Researcher: The target is pilin from Lysobacter: MRFHGTVLLCLATLSSAAVAADKPATSLSKLYQSYEDAGHSALSMPEYDQAVRFTAVVLEQSTSMADTALTSATDGDGEVEYARLSSEDGKLAALPPGTAFTATCTVGFTSGTEYLNLTDCVVE

The starting antibody Fv, with heavy (HC) and light (LC) chains each numbered sequentially, is: VH: QVQLVQSGAEVKKPGASVKVSCKAFGYTFTSDSIHWVRQAPGQGLEWVGWIGPKRGNTNYAQKFQGRVTMTRDTSISTAYMELSRLRSDDTAVYYCARGDDYDGDIIIWGQGTMVTVSS VL: DIQMTQSPSSVSASVGDRVTIACRASESIGKNLNWYQQRPGKAPQLLIYAASNLLSGVPSRFSGSGSGTDFTLTINSLQPEDFATYYCQQELKYLSTFGGGTKLEIK

In silico complex, binder last:
Amino acid sequence: MRFHGTVLLCLATLSSAAVAADKPATSLSKLYQSYEDAGHSALSMPEYDQAVRFTAVVLEQSTSMADTALTSATDGDGEVEYARLSSEDGKLAALPPGTAFTATCTVGFTSGTEYLNLTDCVVE
Amino acid sequence: QVQLVQSGAEVKKPGASVKVSCKAFGYTFTSDSIHWVRQAPGQGLEWVGWIGPKRGNTNYAQKFQGRVTMTRDTSISTAYMELSRLRSDDTAVYYCARGDDYDGDIIIWGQGTMVTVSS
Amino acid sequence: DIQMTQSPSSVSASVGDRVTIACRASESIGKNLNWYQQRPGKAPQLLIYAASNLLSGVPSRFSGSGSGTDFTLTINSLQPEDFATYYCQQELKYLSTFGGGTKLEIK
Repeated sequence: MRFHGTVLLCLATLSSAAVAADKPATSLSKLYQSYEDAGHSALSMPEYDQAVRFTAVVLEQSTSMADTALTSATDGDGEVEYARLSSEDGKLAALPPGTAFTATCTVGFTSGTEYLNLTDCVVE
Repeated sequence: QVQLVQSGAEVKKPGASVKVSCKAFGYTFTSDSIHWVRQAPGQGLEWVGWIGPKRGNTNYAQKFQGRVTMTRDTSISTAYMELSRLRSDDTAVYYCARGDDYDGDIIIWGQGTMVTVSS
Repeated sequence: DIQMTQSPSSVSASVGDRVTIACRASESIGKNLNWYQQRPGKAPQLLIYAASNLLSGVPSRFSGSGSGTDFTLTINSLQPEDFATYYCQQELKYLSTFGGGTKLEIK
């Protein structure tokens, strides 16, 4: 009865944790391409209502019509608004324009917008 | 305090054109699409098309292709819909409307503009 | 363009009644369907988005269901302010279509 099974369990646990922690982030522009391919219907995206991990750059910080923080985002080198992000915590809203970040958000419903609606965002 | 204010009622003869304006207040005009929807007296809602104010790109319902032109002037936060070659069945209230800044669902409507086409 | 067919075109009901309104799409639209209420002389107002989600501030007596081509709006325990015309709407690939409307009248 050696810790050999424990070592295998630790390796399996490490592998599972490493795979979950190392799941590659997509780029926001790639995620937006999925929205384009779905004809600007989030309901037709495979990512709809799923958590997606992605990299992006803050384009603009603003206040929505519902008086809540709203973050406009682009991909690295552009000025194209690919998504609007909302979050319950203040971390996202505190990021200055031009800040690169990684977040996990839920792909929300849209009504034919030129941007994705990304909700429940958690910034890494 | 977000609102859309439209131009006043118009009376036109068949064959004429009409241009309805829609001025935005209380939000960043270039952030969201402006939809145009009409309603003939006693009838249902009919979507005419939309314009993206940032780029000026448009999409029109097939029925209106070739007769409608949607434009905007971002310097005065105003969208326009022009309908040409008017006929009596174009008599309707014409609404502009904008989407929610999260998901784009239409939630803010102008007061409507009555356009009457009669000989 | 996708065609949206509503039924019935009108319904008479009393305060406290339960009413169900149907909407059918000419092709599958998934859950990409909204419901609007229009009171006489007023602009329409959104009630329900994505087939079943109530807009904030809409009373819980309203509910929506369906997917694909067949959708329903249900109003439980009608109130005097619910007597209006109801429209379904789809918006797929930048194109939108409204149903013909259902006028809900007081009996």

Modeller: All structures and mutation effects here are computed predictions, not measurements.

Researcher: What does the first round, HC Arg55→Gln + HC Gly104→Arg, do?

Modeller: Predicted binding is weaker. HC Arg55, in CDR-H2, forms a salt bridge with target Glu114, which neutral glutamine cannot keep. HC Gly104, in CDR-H3, grazes target Ser111, Thr113 and Tyr115, where arginine may not fit. The variant cannot be placed reliably, so both explanations are inferences.

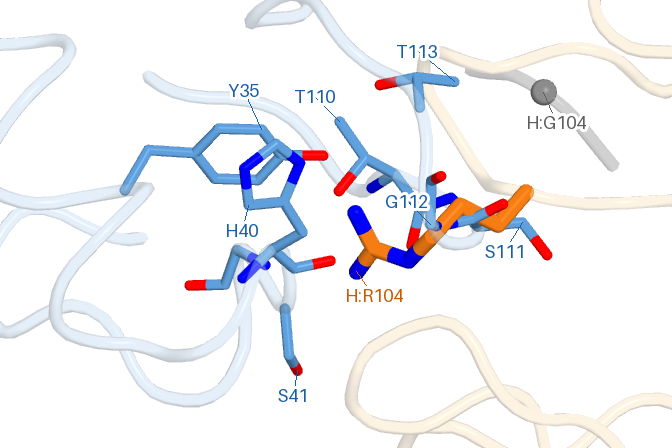
HC Gly104→Arg is overlaid on the earlier pose, old residue gray and new orange, with target residues including Ser111 and Thr113 in blue. The close-ups each come from a single predicted structure, whose polar contacts are dashed; some don't hold up in repeat predictions, and the text doesn't count them.

Researcher: And HC Tyr102→Asp + HC Asp103→Thr, both in CDR-H3?

Modeller: This is expected to be a weaker binder. HC Tyr102 lies against target Ser64, Leu70 and Ser86 and hydrogen-bonds to Ser64 and Thr68. HC Asp103 touches target Phe109 and pairs backbones with Ser111. The new contacts are uncertain, but a short, charged aspartate probably replaces the ring poorly, and branched threonine may distort the loop.

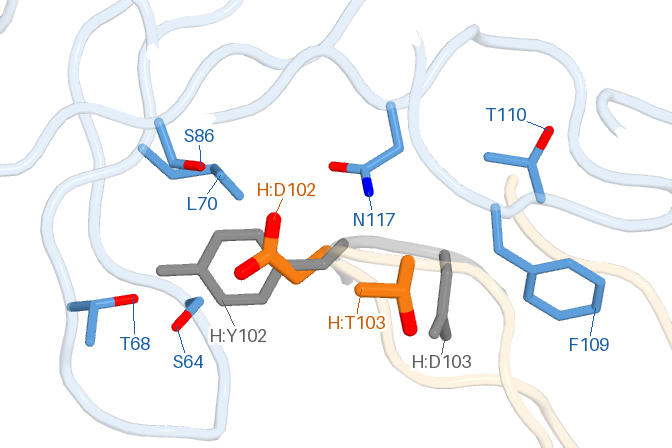
HC Tyr102→Asp + HC Asp103→Thr is shown with target Ser64, Leu70 and Phe109.

Researcher: What about LC Asn32→Tyr + LC Tyr94→Arg?

Modeller: The pair weakens predicted binding. LC Asn32 in CDR-L1 rests against target Leu43, while LC Tyr94 in CDR-L3 lies against target His40 and hydrogen-bonds to it. No dependable arrangement emerges. Tyrosine may crowd the first site, and arginine may be a poorer partner for histidine.

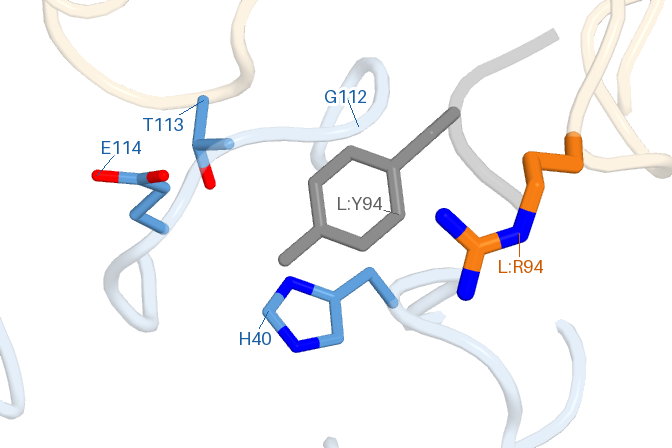
LC Tyr94→Arg is overlaid on the earlier pose near target His40 and Glu114.

Researcher: How does HC Arg98→Pro + LC Lys93→Gly fare?

Modeller: A weaker binder is expected. HC Arg98, at the base of CDR-H3, touches target Met65, and LC Lys93 shares a backbone hydrogen bond with target Gly39. Proline restricts a backbone and glycine loosens it, so either could unsettle its loop, though the resulting geometry is unclear.

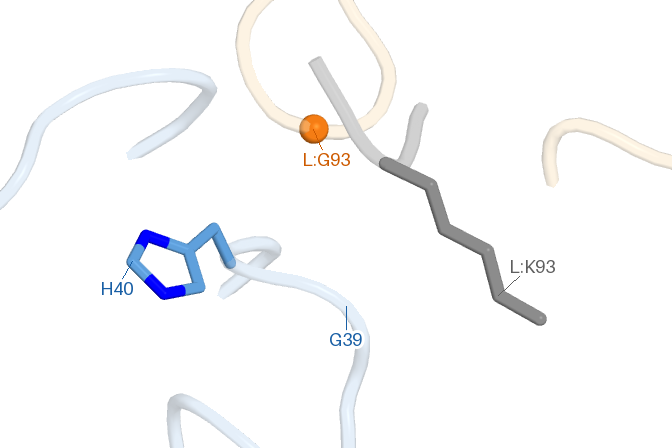
LC Lys93→Gly appears with target Gly39 and His40.

Researcher: And HC Trp50→Arg + HC Asp100→Phe?

Modeller: Binding is predicted to be weaker. HC Trp50 in CDR-H2 sits against target Glu114, and the backbone of HC Asp100 hydrogen-bonds to target Tyr115. Arginine might seem suited to glutamate, but no trustworthy pose supports that pairing. Losing the broad indole or crowding CDR-H3 with phenylalanine could be responsible.

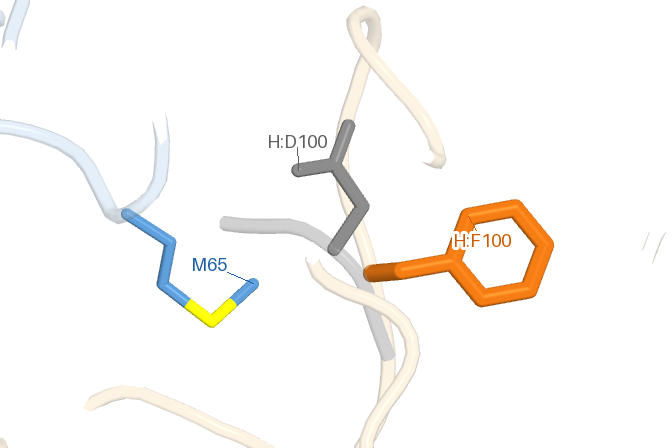
HC Asp100→Phe is overlaid on the earlier pose with target Met65.

Researcher: What happens with HC Arg55→Lys + HC Gly104→Ile?

Modeller: Predicted binding is weaker, so the start remains the working design. Lysine keeps the charge that pairs with target Glu114, though with less reach, while isoleucine adds bulk beside target Ser111. The new contacts are unresolved, and either mutation could be costly.

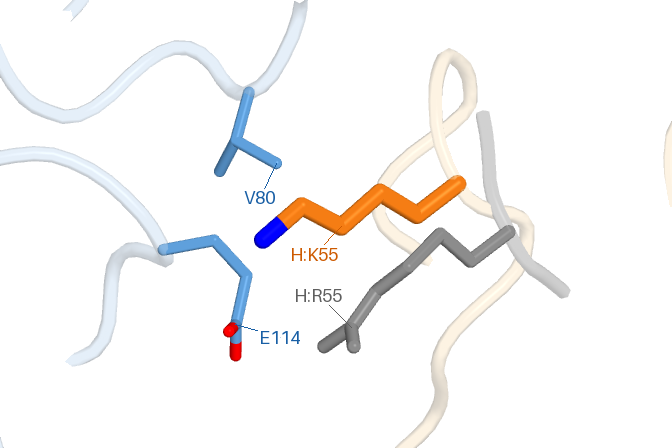
HC Arg55→Lys is shown with target Val80 and Glu114.

Researcher: What about HC Asp103→Asn + LC Gly30→Asn?

Modeller: This is expected to be a much stronger binder, and it becomes the working design. HC Asn103 keeps the contact with target Phe109 and the backbone bond to Ser111. In CDR-L1, LC Asn30 brushes target Leu43 and Ser44, where glycine had no consistent contact. Elsewhere, LC Glu91 loses its hydrogen bond to target Ser111. These small shifts hardly explain the gain. Removing a charge beside an aromatic ring may help, but neither mutation is tested alone.

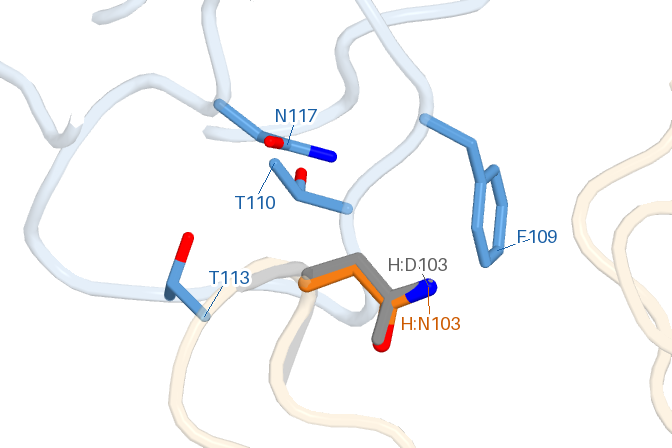
HC Asp103→Asn appears with target Phe109, Thr110 and Asn117.

Researcher: On that background, what does HC Tyr102→Asp + LC Lys31→Ile do?

Modeller: It makes predicted binding much weaker. HC Tyr102 here covers target Ser64, Leu70 and Ser86 and hydrogen-bonds to Thr68 and the Ala69 backbone, whereas LC Lys31 only skims target Leu43. The variant's placement is uncertain, but losing the ring seems the likelier cause.

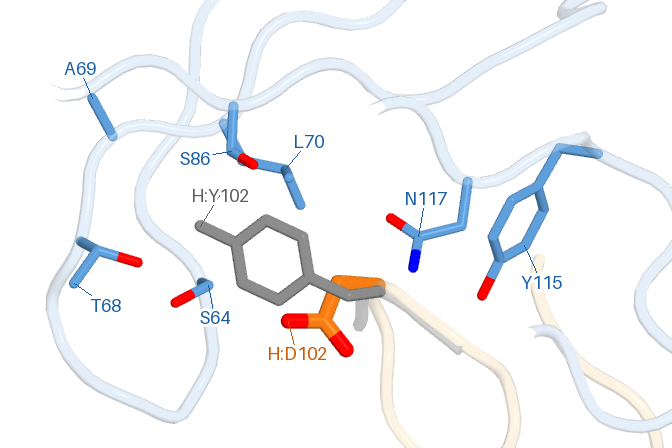
HC Tyr102→Asp is shown with target Thr68, Ala69 and Leu70.

Researcher: And HC Asp101→Ser + LC Glu91→Ile?

Modeller: A far weaker binder is expected. HC Asp101 nestles against target Ser64 and Met65, bonds to the Met65 backbone, and uses its own backbone to bond to target Arg84 and Tyr115. LC Glu91, in CDR-L3, touches target Ser111. With no reliable pose, I can only suggest that serine is too short or that isoleucine suits a polar neighbour poorly.

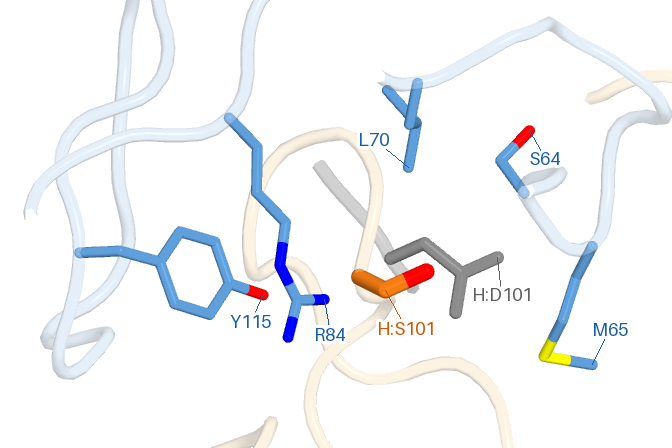
HC Asp101→Ser appears with target Ser64, Met65, Arg84 and Tyr115.

Researcher: How about HC Tyr102→Asp + LC Glu91→Tyr?

Modeller: Predicted binding is much weaker. The pair removes the ring from target Leu70 and adds bulk near target Ser111, leaving the complex ill defined. HC Tyr102→Asp has now fared poorly with three different partners, which implicates it without isolating it.

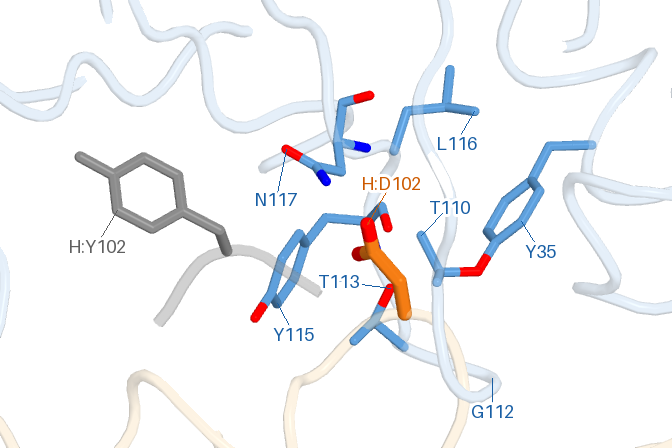
HC Tyr102→Asp is overlaid on the earlier pose with target Thr113, Tyr115 and Asn117.

Researcher: What comes of LC Asn32→Gln + LC Ala50→Ile?

Modeller: That variant is expected to be a much weaker binder. LC Asn32 hydrogen-bonds to target Ser41 in the working design, and LC Ala50, in CDR-L2, sits against target Phe109. Both mutations add size while keeping similar chemistry, which suggests limited room, although their contacts cannot be assigned.

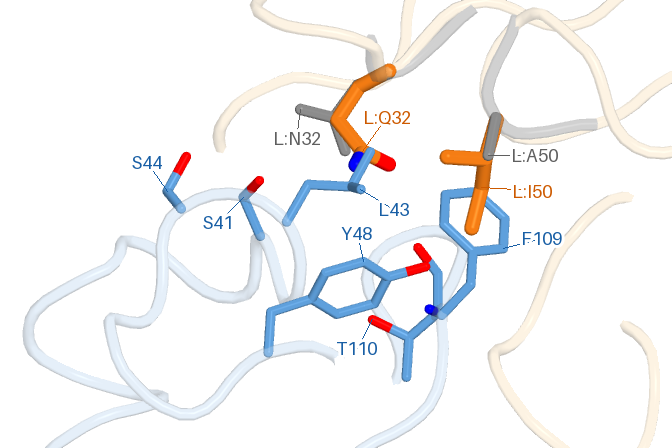
LC Asn32→Gln + LC Ala50→Ile is overlaid on the earlier pose near target Ser41, Leu43 and Phe109.

Researcher: And HC Gly104→Ser + LC Tyr94→Pro?

Modeller: Binding is predicted to be far weaker. Proline removes the aromatic ring against target His40, and even serine may disturb a glycine-dependent loop shape near target Ser111. The modelled complex is too uncertain to separate these possibilities.

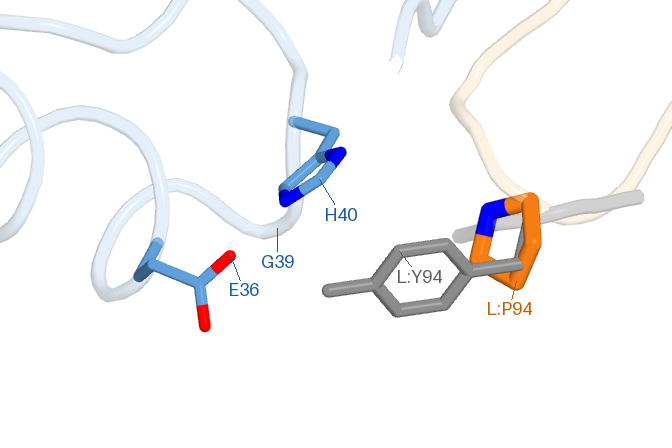
LC Tyr94→Pro is overlaid on the earlier pose near target Glu36, Gly39 and His40.

Researcher: What does HC Lys54→Gln + HC Asp105→Leu do?

Modeller: Predicted binding is much stronger, making this the working design. In CDR-H2, HC Gln54 hydrogen-bonds to target Glu60, where lysine had no lasting contact. In CDR-H3, HC Leu105 trades aspartate's hydrogen bond to target Ser111 for close contact with Phe109 and Ser111, plausibly burying more of the aromatic ring. LC Glu91 regains its bond to target Ser111, while HC Asp101 loses its packing against target Met65 and HC Tyr102 its contacts with target Ser64 and Thr68. Either mutation, or both, could supply the gain.

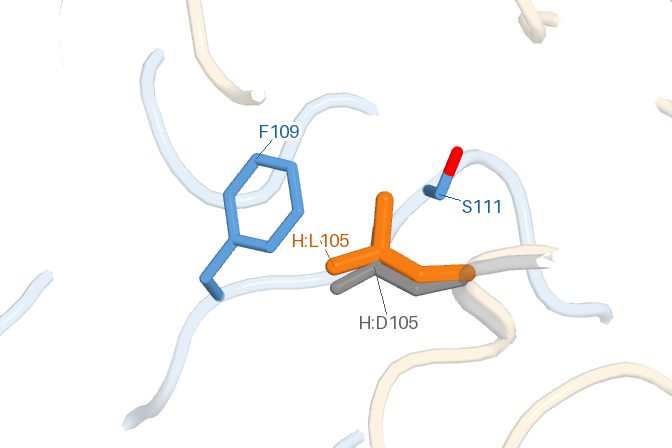
HC Asp105→Leu is shown with target Phe109 and Ser111.

Researcher: How does LC Ala50→Phe + LC Glu91→Leu compare with that?

Modeller: It is expected to be a far weaker binder. Leucine cannot reproduce LC Glu91's side-chain hydrogen bond to target Ser111, and phenylalanine may be too large where alanine meets target Phe109. No clear pose is available to check either idea.

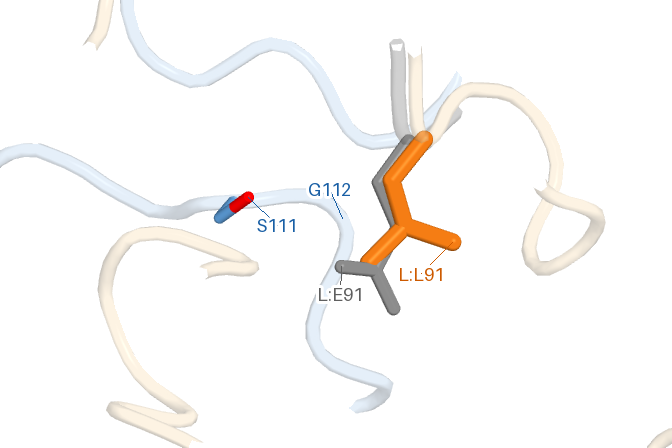
LC Glu91→Leu is overlaid on the earlier pose near target Ser111 and Gly112.

Researcher: And HC Asn59→Leu + LC Asn34→Arg?

Modeller: Predicted binding is weaker, so the working design stays. HC position 59, in CDR-H2, has no persistent target contact before or after. LC Arg34, in CDR-L1, hydrogen-bonds to target Ser111, which asparagine only grazed, and HC Tyr102 again meets target Ser64. However, HC Gln54 loses its bond to target Glu60, and LC Leu92 its contact with target Ser41. Accommodating arginine may shift the interface at a net cost.

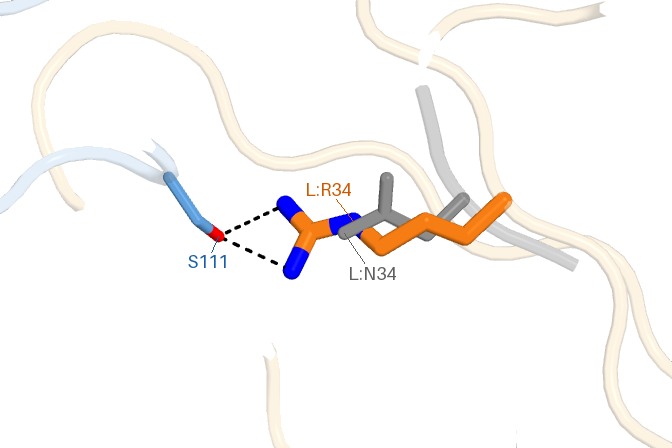
LC Asn34→Arg appears with target Ser111.

Researcher: Which design comes out best overall?

Modeller: The one carrying HC Lys54→Gln + HC Asp103→Asn + HC Asp105→Leu + LC Gly30→Asn. Its interface is confidently modelled, and predicted binding is much stronger than at the start. Its sequence is: VH: QVQLVQSGAEVKKPGASVKVSCKAFGYTFTSDSIHWVRQAPGQGLEWVGWIGPQRGNTNYAQKFQGRVTMTRDTSISTAYMELSRLRSDDTAVYYCARGDDYNGLIIIWGQGTMVTVSS VL: DIQMTQSPSSVSASVGDRVTIACRASESINKNLNWYQQRPGKAPQLLIYAASNLLSGVPSRFSGSGSGTDFTLTINSLQPEDFATYYCQQELKYLSTFGGGTKLEIK

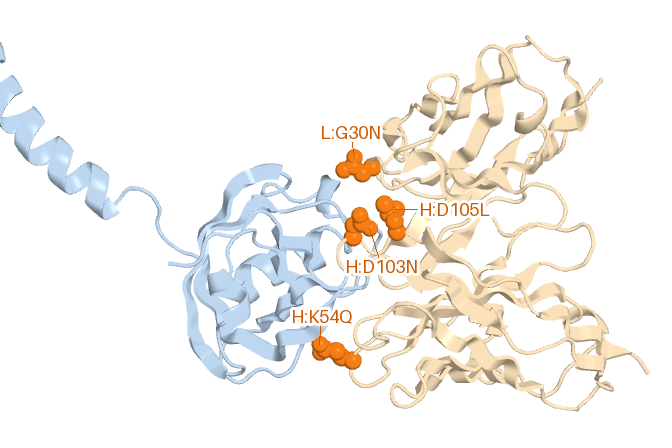
The whole complex shows the target in pale blue, the binder in pale orange and side chains differing from the start as orange spheres.

Researcher: What does this target want from a binder?

Modeller: The predictions favor an interface centred on CDR-H3. HC Asp101 supplies hydrogen bonds to target Met65, Arg84 and Tyr115, and aromatic HC Tyr102 covers target Leu70. Around target Phe109, they favor uncharged residues: HC Asn103, hydrophobic HC Leu105, LC Tyr49 and small LC Ala50.

Polar partners complete the site: HC Gln54 for target Glu60, LC Asn30 for target Ser44, LC Asn32 for target Ser41, LC Glu91 for target Ser111 and LC Tyr94 for target His40.

The predictions discourage enlarging HC Gly104, LC Asn32 or LC Ala50, removing the rings of HC Tyr102 or LC Tyr94, and replacing HC Arg55 or LC Glu91. Because every mutation comes in a pair, each single-position preference remains an inference.